# Side-chain edits in a minibinder against the toxin RelE

The target was RelE, the toxin of a bacterial toxin–antitoxin pair, or addiction module. The modelled site covered a short stretch of helix and the neighbouring strands and loops, where arginines lie among hydrophobic side chains. All structures and outcomes described here were computed, and no affinity measurement supports them.

Target sequence: MPARLNSSHSGRQYLYTARFLRSLKKCDEGVQNDIIQAVKLFEQGTNNRKLELHKLHGKFKGWYAFSANFTYRVVLRIDKKTTYYLDAGTHEVYE

Starting minibinder, 90 residues: MKMTKKQRDLGFELADDIMFNYEEPTKKGKKKFSKKTKKVMKKVGLKSIPPEVAQAFKNLLKAIEEGPDDDIEPVMAAASRLYSLVEENK

Predicted complex (target, then binder):
């Protein structure tokens, strides 16, 4: 349950916040699998265009999102050495 | 000892505010979020909640006030930990 630091293959650390993990657990099993697979692809570092990684604007300025499936997005904050997974939510919440 | 719904909501709201909005550990940013954290700690009443949750609030405040000027990780981790502990206390 606590946030996990992971020194991945790229040397970048990943922190899975409690909020992100809670949102993941609330999703149906199929959506959970989609999110987990999208996170794995993102952490490989070469799938950003395929995932539609993009900056958020407005009140979420400075944050990023990528697609887990047609409906769900993963919201993250990217720092110099650490990526923070903040939430998983629908496209309507995170445009 | 159990947390009330209001105490839990205050904890969640503070943790969310920090995780989404703590951008840089500048003097102004640290002052702003230190004040917010102290205000929530006062409203919650640290003596009226489980000791582990009270310690998580204190650790978050310490991370904000004493954390490095170029790394938000200690504050992000402390906020995430607070969120987790509030969630676990029914």
């Amino acid at each position: 349950m606590p946030a996990r630091l992971n020194s991945s293959h790229s040397g970048r650390q990943y922190l899975y916040t409690a909020r992100f993990l809670r949102s993941l657990k609330k999703c149906d099993e199929g959506v959970q699998n989609d999110i987990i697979q999208a996170v794995k692809l993102f952490e490989q570092g070469t799938n950003n265009r395929k995932l539609e990684l993009h900056k958020l604007h407005g009140k979420f300025k400075g944050w990023y999102a990528f697609s887990a499936n047609f409906t769900y997005r993963v919201v993250l904050r990217i720092d110099k050495k650490t990526t923070y997974y903040l939430d998983a939510g629908t496209h309507e919440v995170y445009e | 000892m159990k947390m009330t719904k209001k105490q839990r909501d205050l904890g969640f709201e503070l943790a969310d505010d920090i995780m989404f909005n703590y951008e840089e550990p500048t003097k102004k940013g640290k002052k702003k979020f230190s004040k917010k954290t102290k205000k929530v700690m006062k409203k919650v009443g640290l003596k009226s909640i489980p000791p582990e949750v009270a310690q998580a609030f204190k650790n978050l405040l310490k991370a904000i006030e004493e954390g490095p000027d170029d790394d938000i990780e200690p504050v992000m981790a402390a906020a995430s930990r607070l969120y987790s502990l509030v969630e676990e206390n029914k």

Binder helix 1 and the loop after it faced target Thr17, Arg19, Trp63, Arg77 and Leu86, while binder helix 4 ran from target Tyr84 to Arg22. Each round tested one edit on the template, meaning the best design up to that point.

## The helices and loop facing the target's arginines

Round 1 tested Tyr83Leu in binder helix 4, where the tyrosine lay against target Ala18, Arg19 and Arg22. The edit was predicted to weaken binding and was not kept. The variant could not be placed reliably on the target, so its contacts were unknown. Leucine has neither the reach nor the polar tip of tyrosine, and either may matter beside arginines.

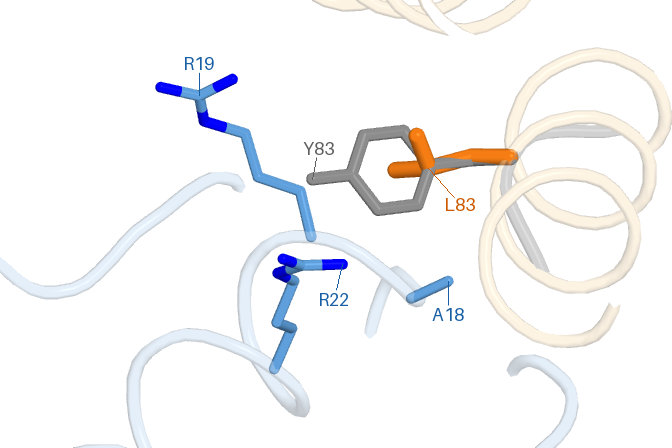
Tyr83Leu overlaid on the template's pose, with the old side chain in gray, the new one in orange and target Ala18, Arg19 and Arg22 in blue. In every panel, a dashed line is a polar contact in that particular model; the discussion ignores those that don't recur across predictions.

In round 2, Phe20His replaced a helix 1 ring that rested on target Arg19 and Leu86, at a position whose backbone hydrogen-bonded to target Trp63. The predicted effect was negative, and phenylalanine stayed. No dependable model of the complex emerged, but the smaller, more polar histidine plausibly covered this largely hydrophobic patch less well.

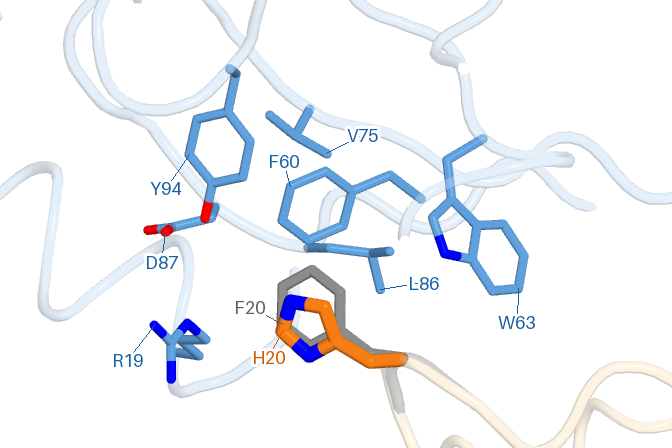
Phe20His overlaid on the template's pose, among target residues including Arg19, Trp63 and Leu86.

Round 3 introduced Ser84Asn in helix 4, where the serine only grazed target Ala18. This variant was predicted to bind worse and was set aside. Its position on the target was uncertain, and the serine's marginal contact did not explain the result.

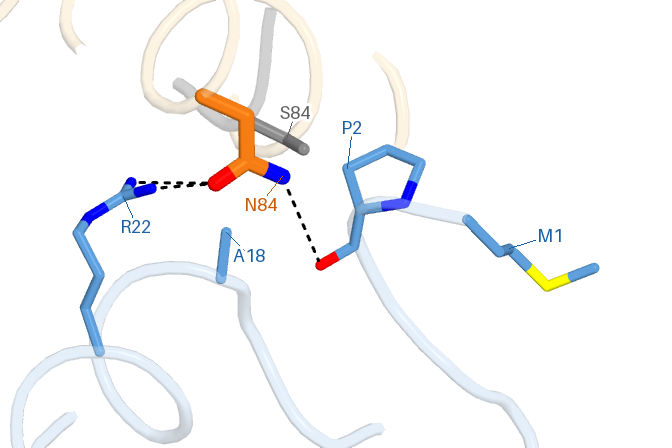
Ser84Asn with target Met1, Pro2, Ala18 and Arg22.

The edit in round 4 was Tyr22Arg, in the loop after helix 1, where the binder backbone formed a hydrogen bond to target Arg77. It was predicted to destabilize the complex, leaving the starting design as the template. There was no trustworthy binding geometry to inspect, although repulsion between the new arginine and target Arg77 or nearby lysines was a reasonable explanation.

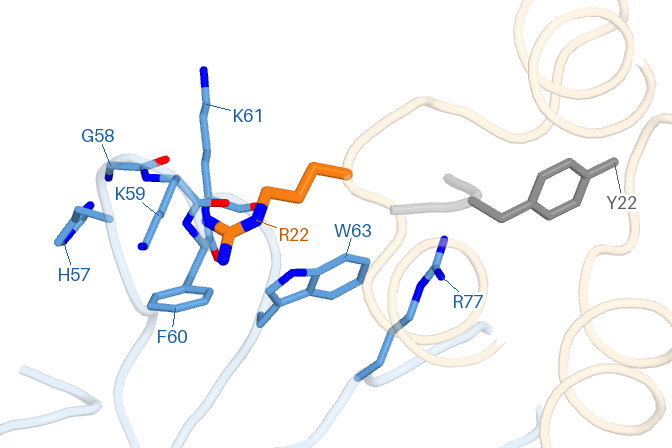
Tyr22Arg overlaid on the template's pose, near target Lys59, Lys61, Trp63 and Arg77.

Round 5 made Ser80Asp in helix 4. The serine contacted target Thr17 and hydrogen-bonded to the backbone of target Ala18. The edit was predicted to strengthen binding greatly, and the variant became the template. Aspartate kept both interactions, while elsewhere binder Asp71 lost a salt bridge to target Lys81, and binder Glu73 lost its contact with target Leu5 and its backbone hydrogen bond to target Tyr84. The contacts alone therefore did not account for the gain. One possibility is that a carboxylate better suits the exposed backbone amides at the start of the target helix, in positively charged surroundings.

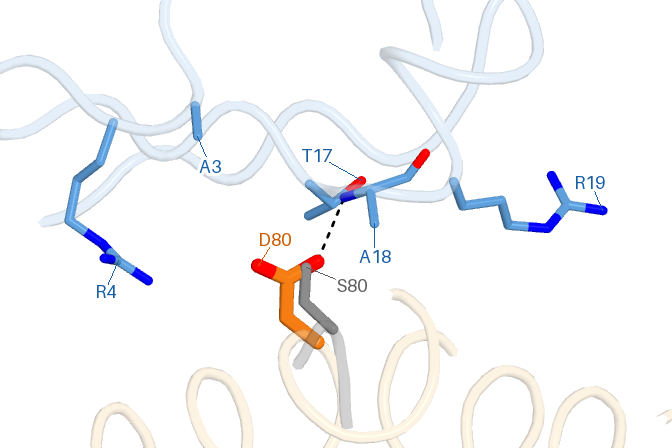
Ser80Asp beside target Thr17, Ala18 and Arg19.

In round 6, Glu23Tyr altered a binder loop residue that just brushed target Arg77. Predicted binding was essentially unchanged, and the edit was not carried forward. The tyrosine lay against target Gly62 and Arg77 and formed hydrogen bonds to target Trp63 and the backbone of Lys61. These additions may have been offset by the cost of desolvating polar groups, or by removing a negative charge near a basic surface.

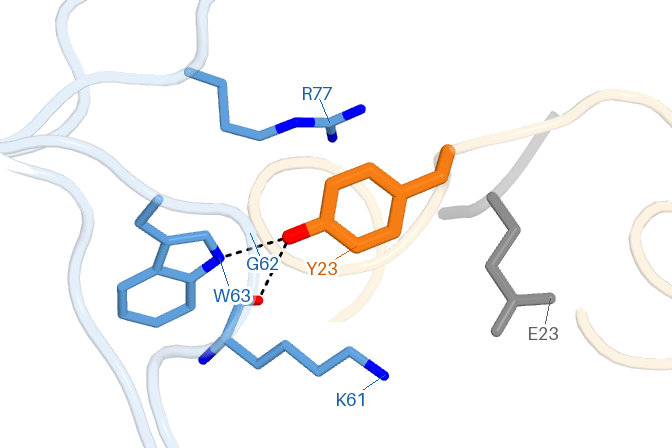
Glu23Tyr with target Lys61, Gly62, Trp63 and Arg77.

Round 7 tested Tyr83Lys. In this template, the binder tyrosine covered target Ala18, Arg19 and Arg22 and also hydrogen-bonded to Arg22. The predicted effect was strongly negative, so tyrosine was retained. The variant had no well-defined placement, probably in part because lysine brought a positive charge up to the target arginines.

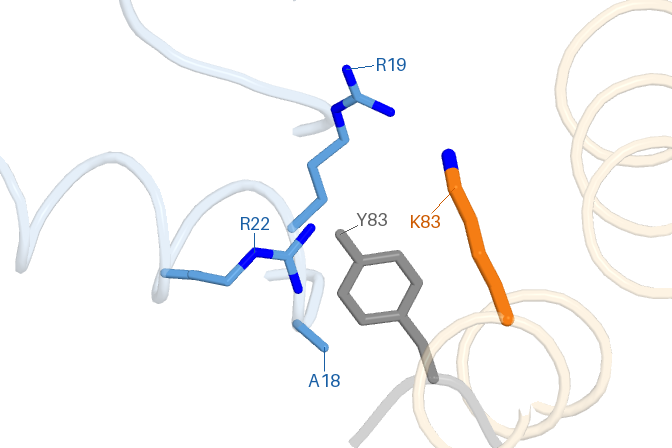
Tyr83Lys with target Ala18, Arg19 and Arg22.

## Both ends of helix 4 and the loop beside target Arg77

Round 8 placed Ile72Phe at the start of helix 4, where the isoleucine sat against target Arg77 and Asp79. The variant was predicted to bind far worse and was dropped. Phenylalanine still met Arg77 but no longer Asp79, suggesting that a large, flat ring fitted this spot less well than a compact, branched side chain.

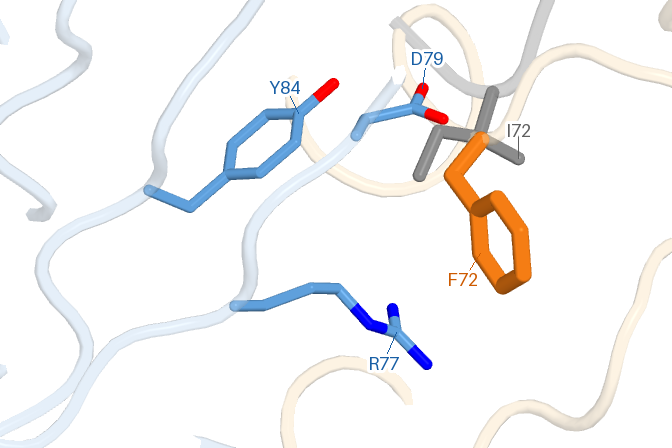
Ile72Phe with target Arg77, Asp79 and Tyr84.

In round 9, Tyr83Gln removed the binder ring spanning target Ala18, Arg19 and Arg22. The predicted effect was neutral, and the template stood. Glutamine kept contact with Ala18 and Arg19, gave up Arg22 and hydrogen-bonded to the backbone of Arg19. In addition, binder Phe12 reached target Arg19 and Arg22, and binder Asp80 reached target Leu15. These contacts may have compensated for the ring, implying that an uncharged, hydrogen-bonding side chain could serve here without being aromatic.

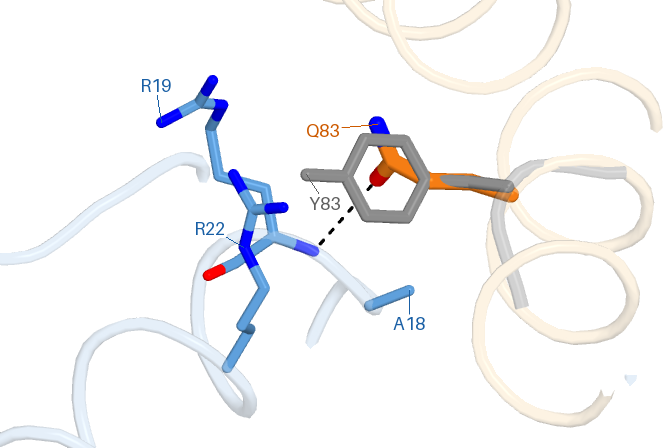
Tyr83Gln beside target Ala18, Arg19 and Arg22.

Round 10 examined Tyr22Phe, at the loop position linked through its backbone to target Arg77. The complex was predicted to be about as stable as before, and the edit was not adopted. The backbone hydrogen bond persisted, so the tyrosine hydroxyl appeared to contribute little.

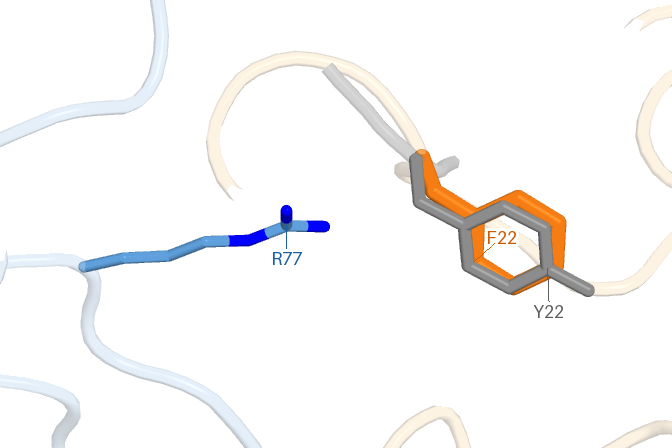
Tyr22Phe with target Arg77.

## The surface around target Tyr84 and Arg77

Round 11 introduced Glu73Leu near the start of helix 4, where the template's glutamate made only glancing contact with target Gln13, Thr82 and Tyr84. The edit was predicted to stabilize the complex and joined Ser80Asp in the template. Leucine settled against Tyr84, and the backbone hydrogen bond to that residue, lost in round 5, returned. A nonpolar side chain probably suited the aromatic ring better than a carboxylate and helped seat the end of the helix.

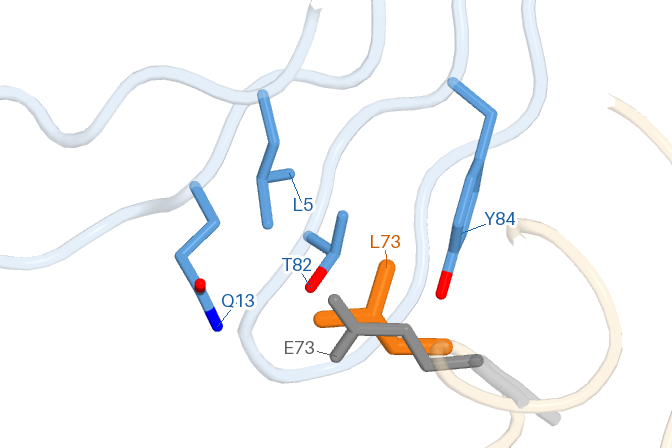
Glu73Leu with target Leu5, Gln13, Thr82 and Tyr84.

In round 12, Ile72Asp replaced a binder isoleucine that now leaned on target Tyr84. Binding was predicted to weaken, and isoleucine stayed. The aspartate touched and hydrogen-bonded to Tyr84 and formed a salt bridge with target Arg77, but it also lay close to the negative charge of target Asp79. Farther along the helix, binder Tyr83 lost its packing against target Arg22. Repulsion and the partial burial of a charge may have outweighed the new polar bonds.

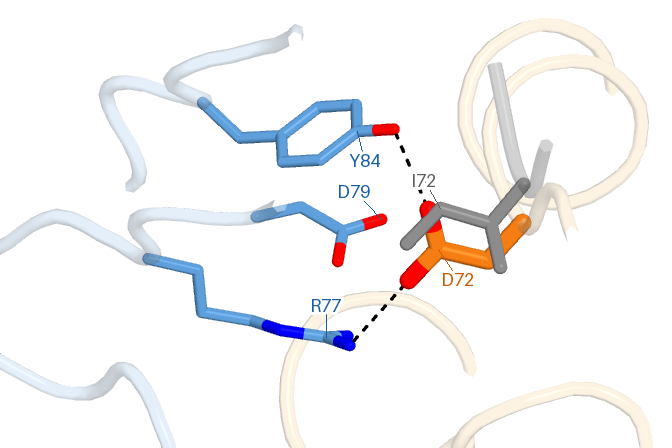
Ile72Asp with target Arg77, Asp79 and Tyr84.

Round 13 made Met76Leu, one turn along helix 4, where the methionine also contacted target Tyr84. The predicted effect was negative, and the edit was discarded. Leucine maintained that contact, but binder Tyr83 and Glu87 no longer packed against target Arg22. Exchanging flexible methionine for a branched side chain may have shifted the helix enough to loosen its far end.

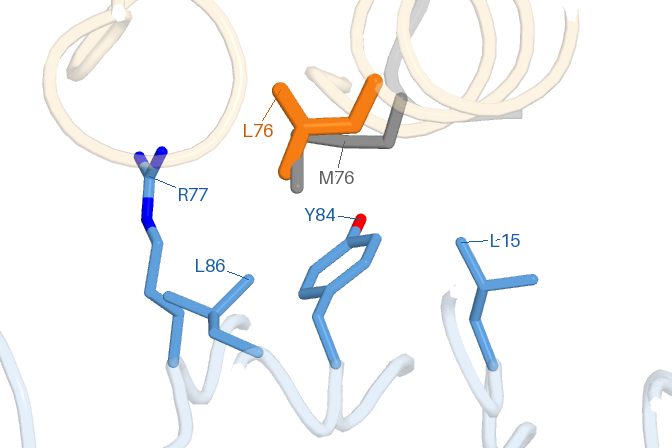
Met76Leu among target Leu15, Arg77, Tyr84 and Leu86.

Tyr22Leu followed in round 14, at the loop residue whose main chain bonded to target Arg77. The variant was predicted to bind about as well as the template, which was retained. That hydrogen bond again survived, although binder Tyr83 lost its packing against target Arg22. Together with the phenylalanine and arginine variants, this suggested that position 22 acted through its backbone and tolerated different uncharged side chains better than a positive one.

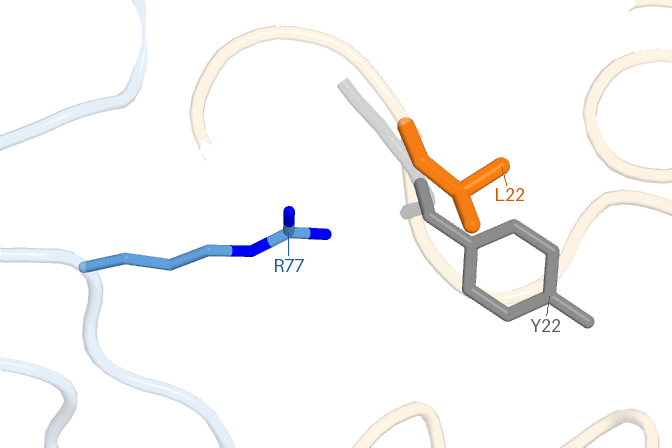
Tyr22Leu with target Arg77.

Round 15 tested Leu73Pro, where the binder leucine engaged target Tyr84 through both side-chain packing and a backbone hydrogen bond. The edit was predicted to destabilize the complex severely, and leucine was kept. Proline merely skimmed target Asp79, Thr82 and Tyr84. It has no amide hydrogen to donate and less reach than leucine, which probably explained why both interactions disappeared.

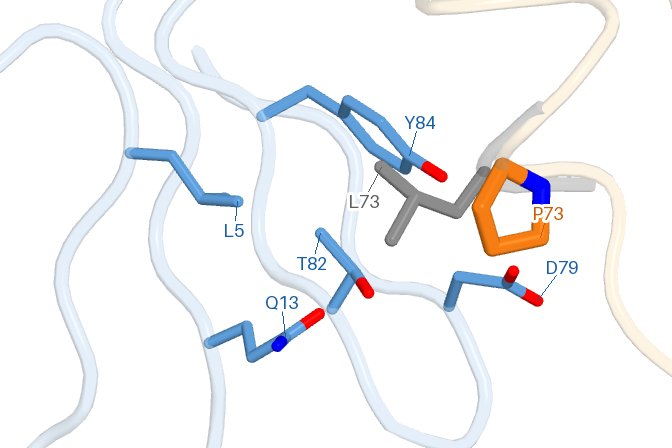
Leu73Pro near target Asp79, Thr82 and Tyr84.

## The binder's C-terminal region and target Arg22

In round 16, Lys90Glu reversed the charge of the binder's terminal residue, a lysine lying near the positively charged target Arg22. The predicted effect was positive, and the edit entered the template. Glutamate formed a salt bridge with Arg22, while binder Tyr83 lost its hydrogen bond to the same arginine. Turning a repulsion into an attraction was apparently worth more than that bond.

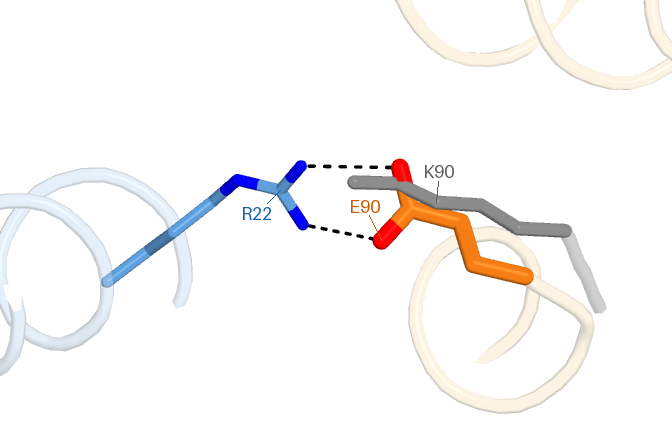
Lys90Glu with target Arg22.

Round 17 made Tyr83Glu, with the binder tyrosine still lying across target Ala18, Arg19 and Arg22. The variant was predicted to bind much worse and was not kept. Glutamate formed a salt bridge with Arg22 but lost the tyrosine's packing. Binder Asp16 also stopped packing against target Arg19, as did binder Met19 against target Thr17 and Arg19. Because the similarly sized glutamine had been tolerated on an earlier template, the charge was the likely problem, perhaps through its burial or its closeness to binder Asp80 and Glu87.

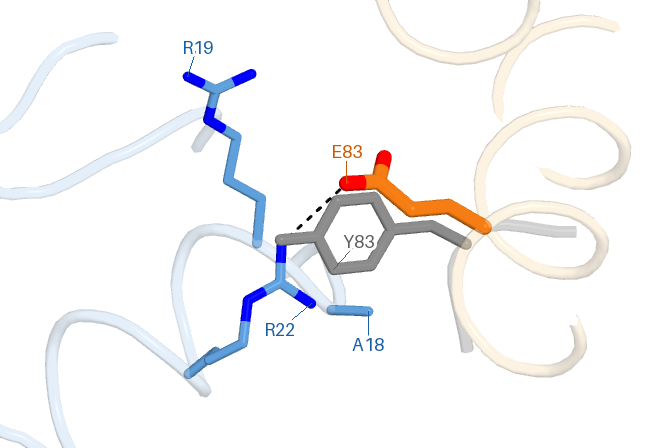
Tyr83Glu with target Ala18, Arg19 and Arg22.

## The interface as a whole

The best design came from round 16 and carried Ser80Asp, Glu73Leu and Lys90Glu. It was predicted to bind far better than the starting design, and its interface was modelled with confidence.

Final sequence: MKMTKKQRDLGFELADDIMFNYEEPTKKGKKKFSKKTKKVMKKVGLKSIPPEVAQAFKNLLKAIEEGPDDDILPVMAAADRLYSLVEENE

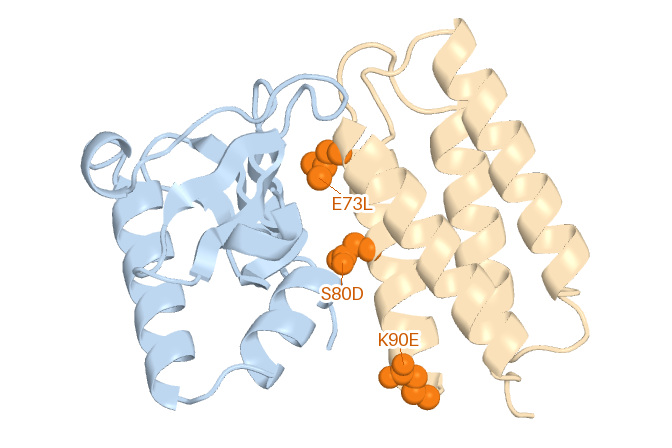
The final complex, with the target in pale blue, the binder in pale orange and the side chains changed from the start (Leu73, Asp80 and Glu90) as orange spheres.

Around the target's basic helix, the predictions favored well-placed acidic binder residues: aspartate at position 80 against the backbone of target Ala18, and glutamate at 90 beside target Arg22. Binder Asp16 and Glu87 added salt bridges to target Arg19 and Arg22, respectively, but were never varied. Amid these charges, binder position 83 did best with a neutral side chain able to both pack and hydrogen-bond, either tyrosine or glutamine.

Over the target's strands, the predictions favored hydrophobic binder residues: Ile72, Leu73 and Met76 around target Tyr84, and Phe20 against target Trp63 and Leu86. The backbone bond from binder position 22 to target Arg77 accommodated tyrosine, phenylalanine or leucine.

They disfavored leucine or either charge at binder position 83, histidine at 20, arginine at 22, phenylalanine or aspartate at 72, proline at 73, leucine at 76 and asparagine at 84. A new salt bridge improved predicted binding where it replaced a repulsion at the edge of the site, but not where it replaced a large, uncharged side chain already packed against the target.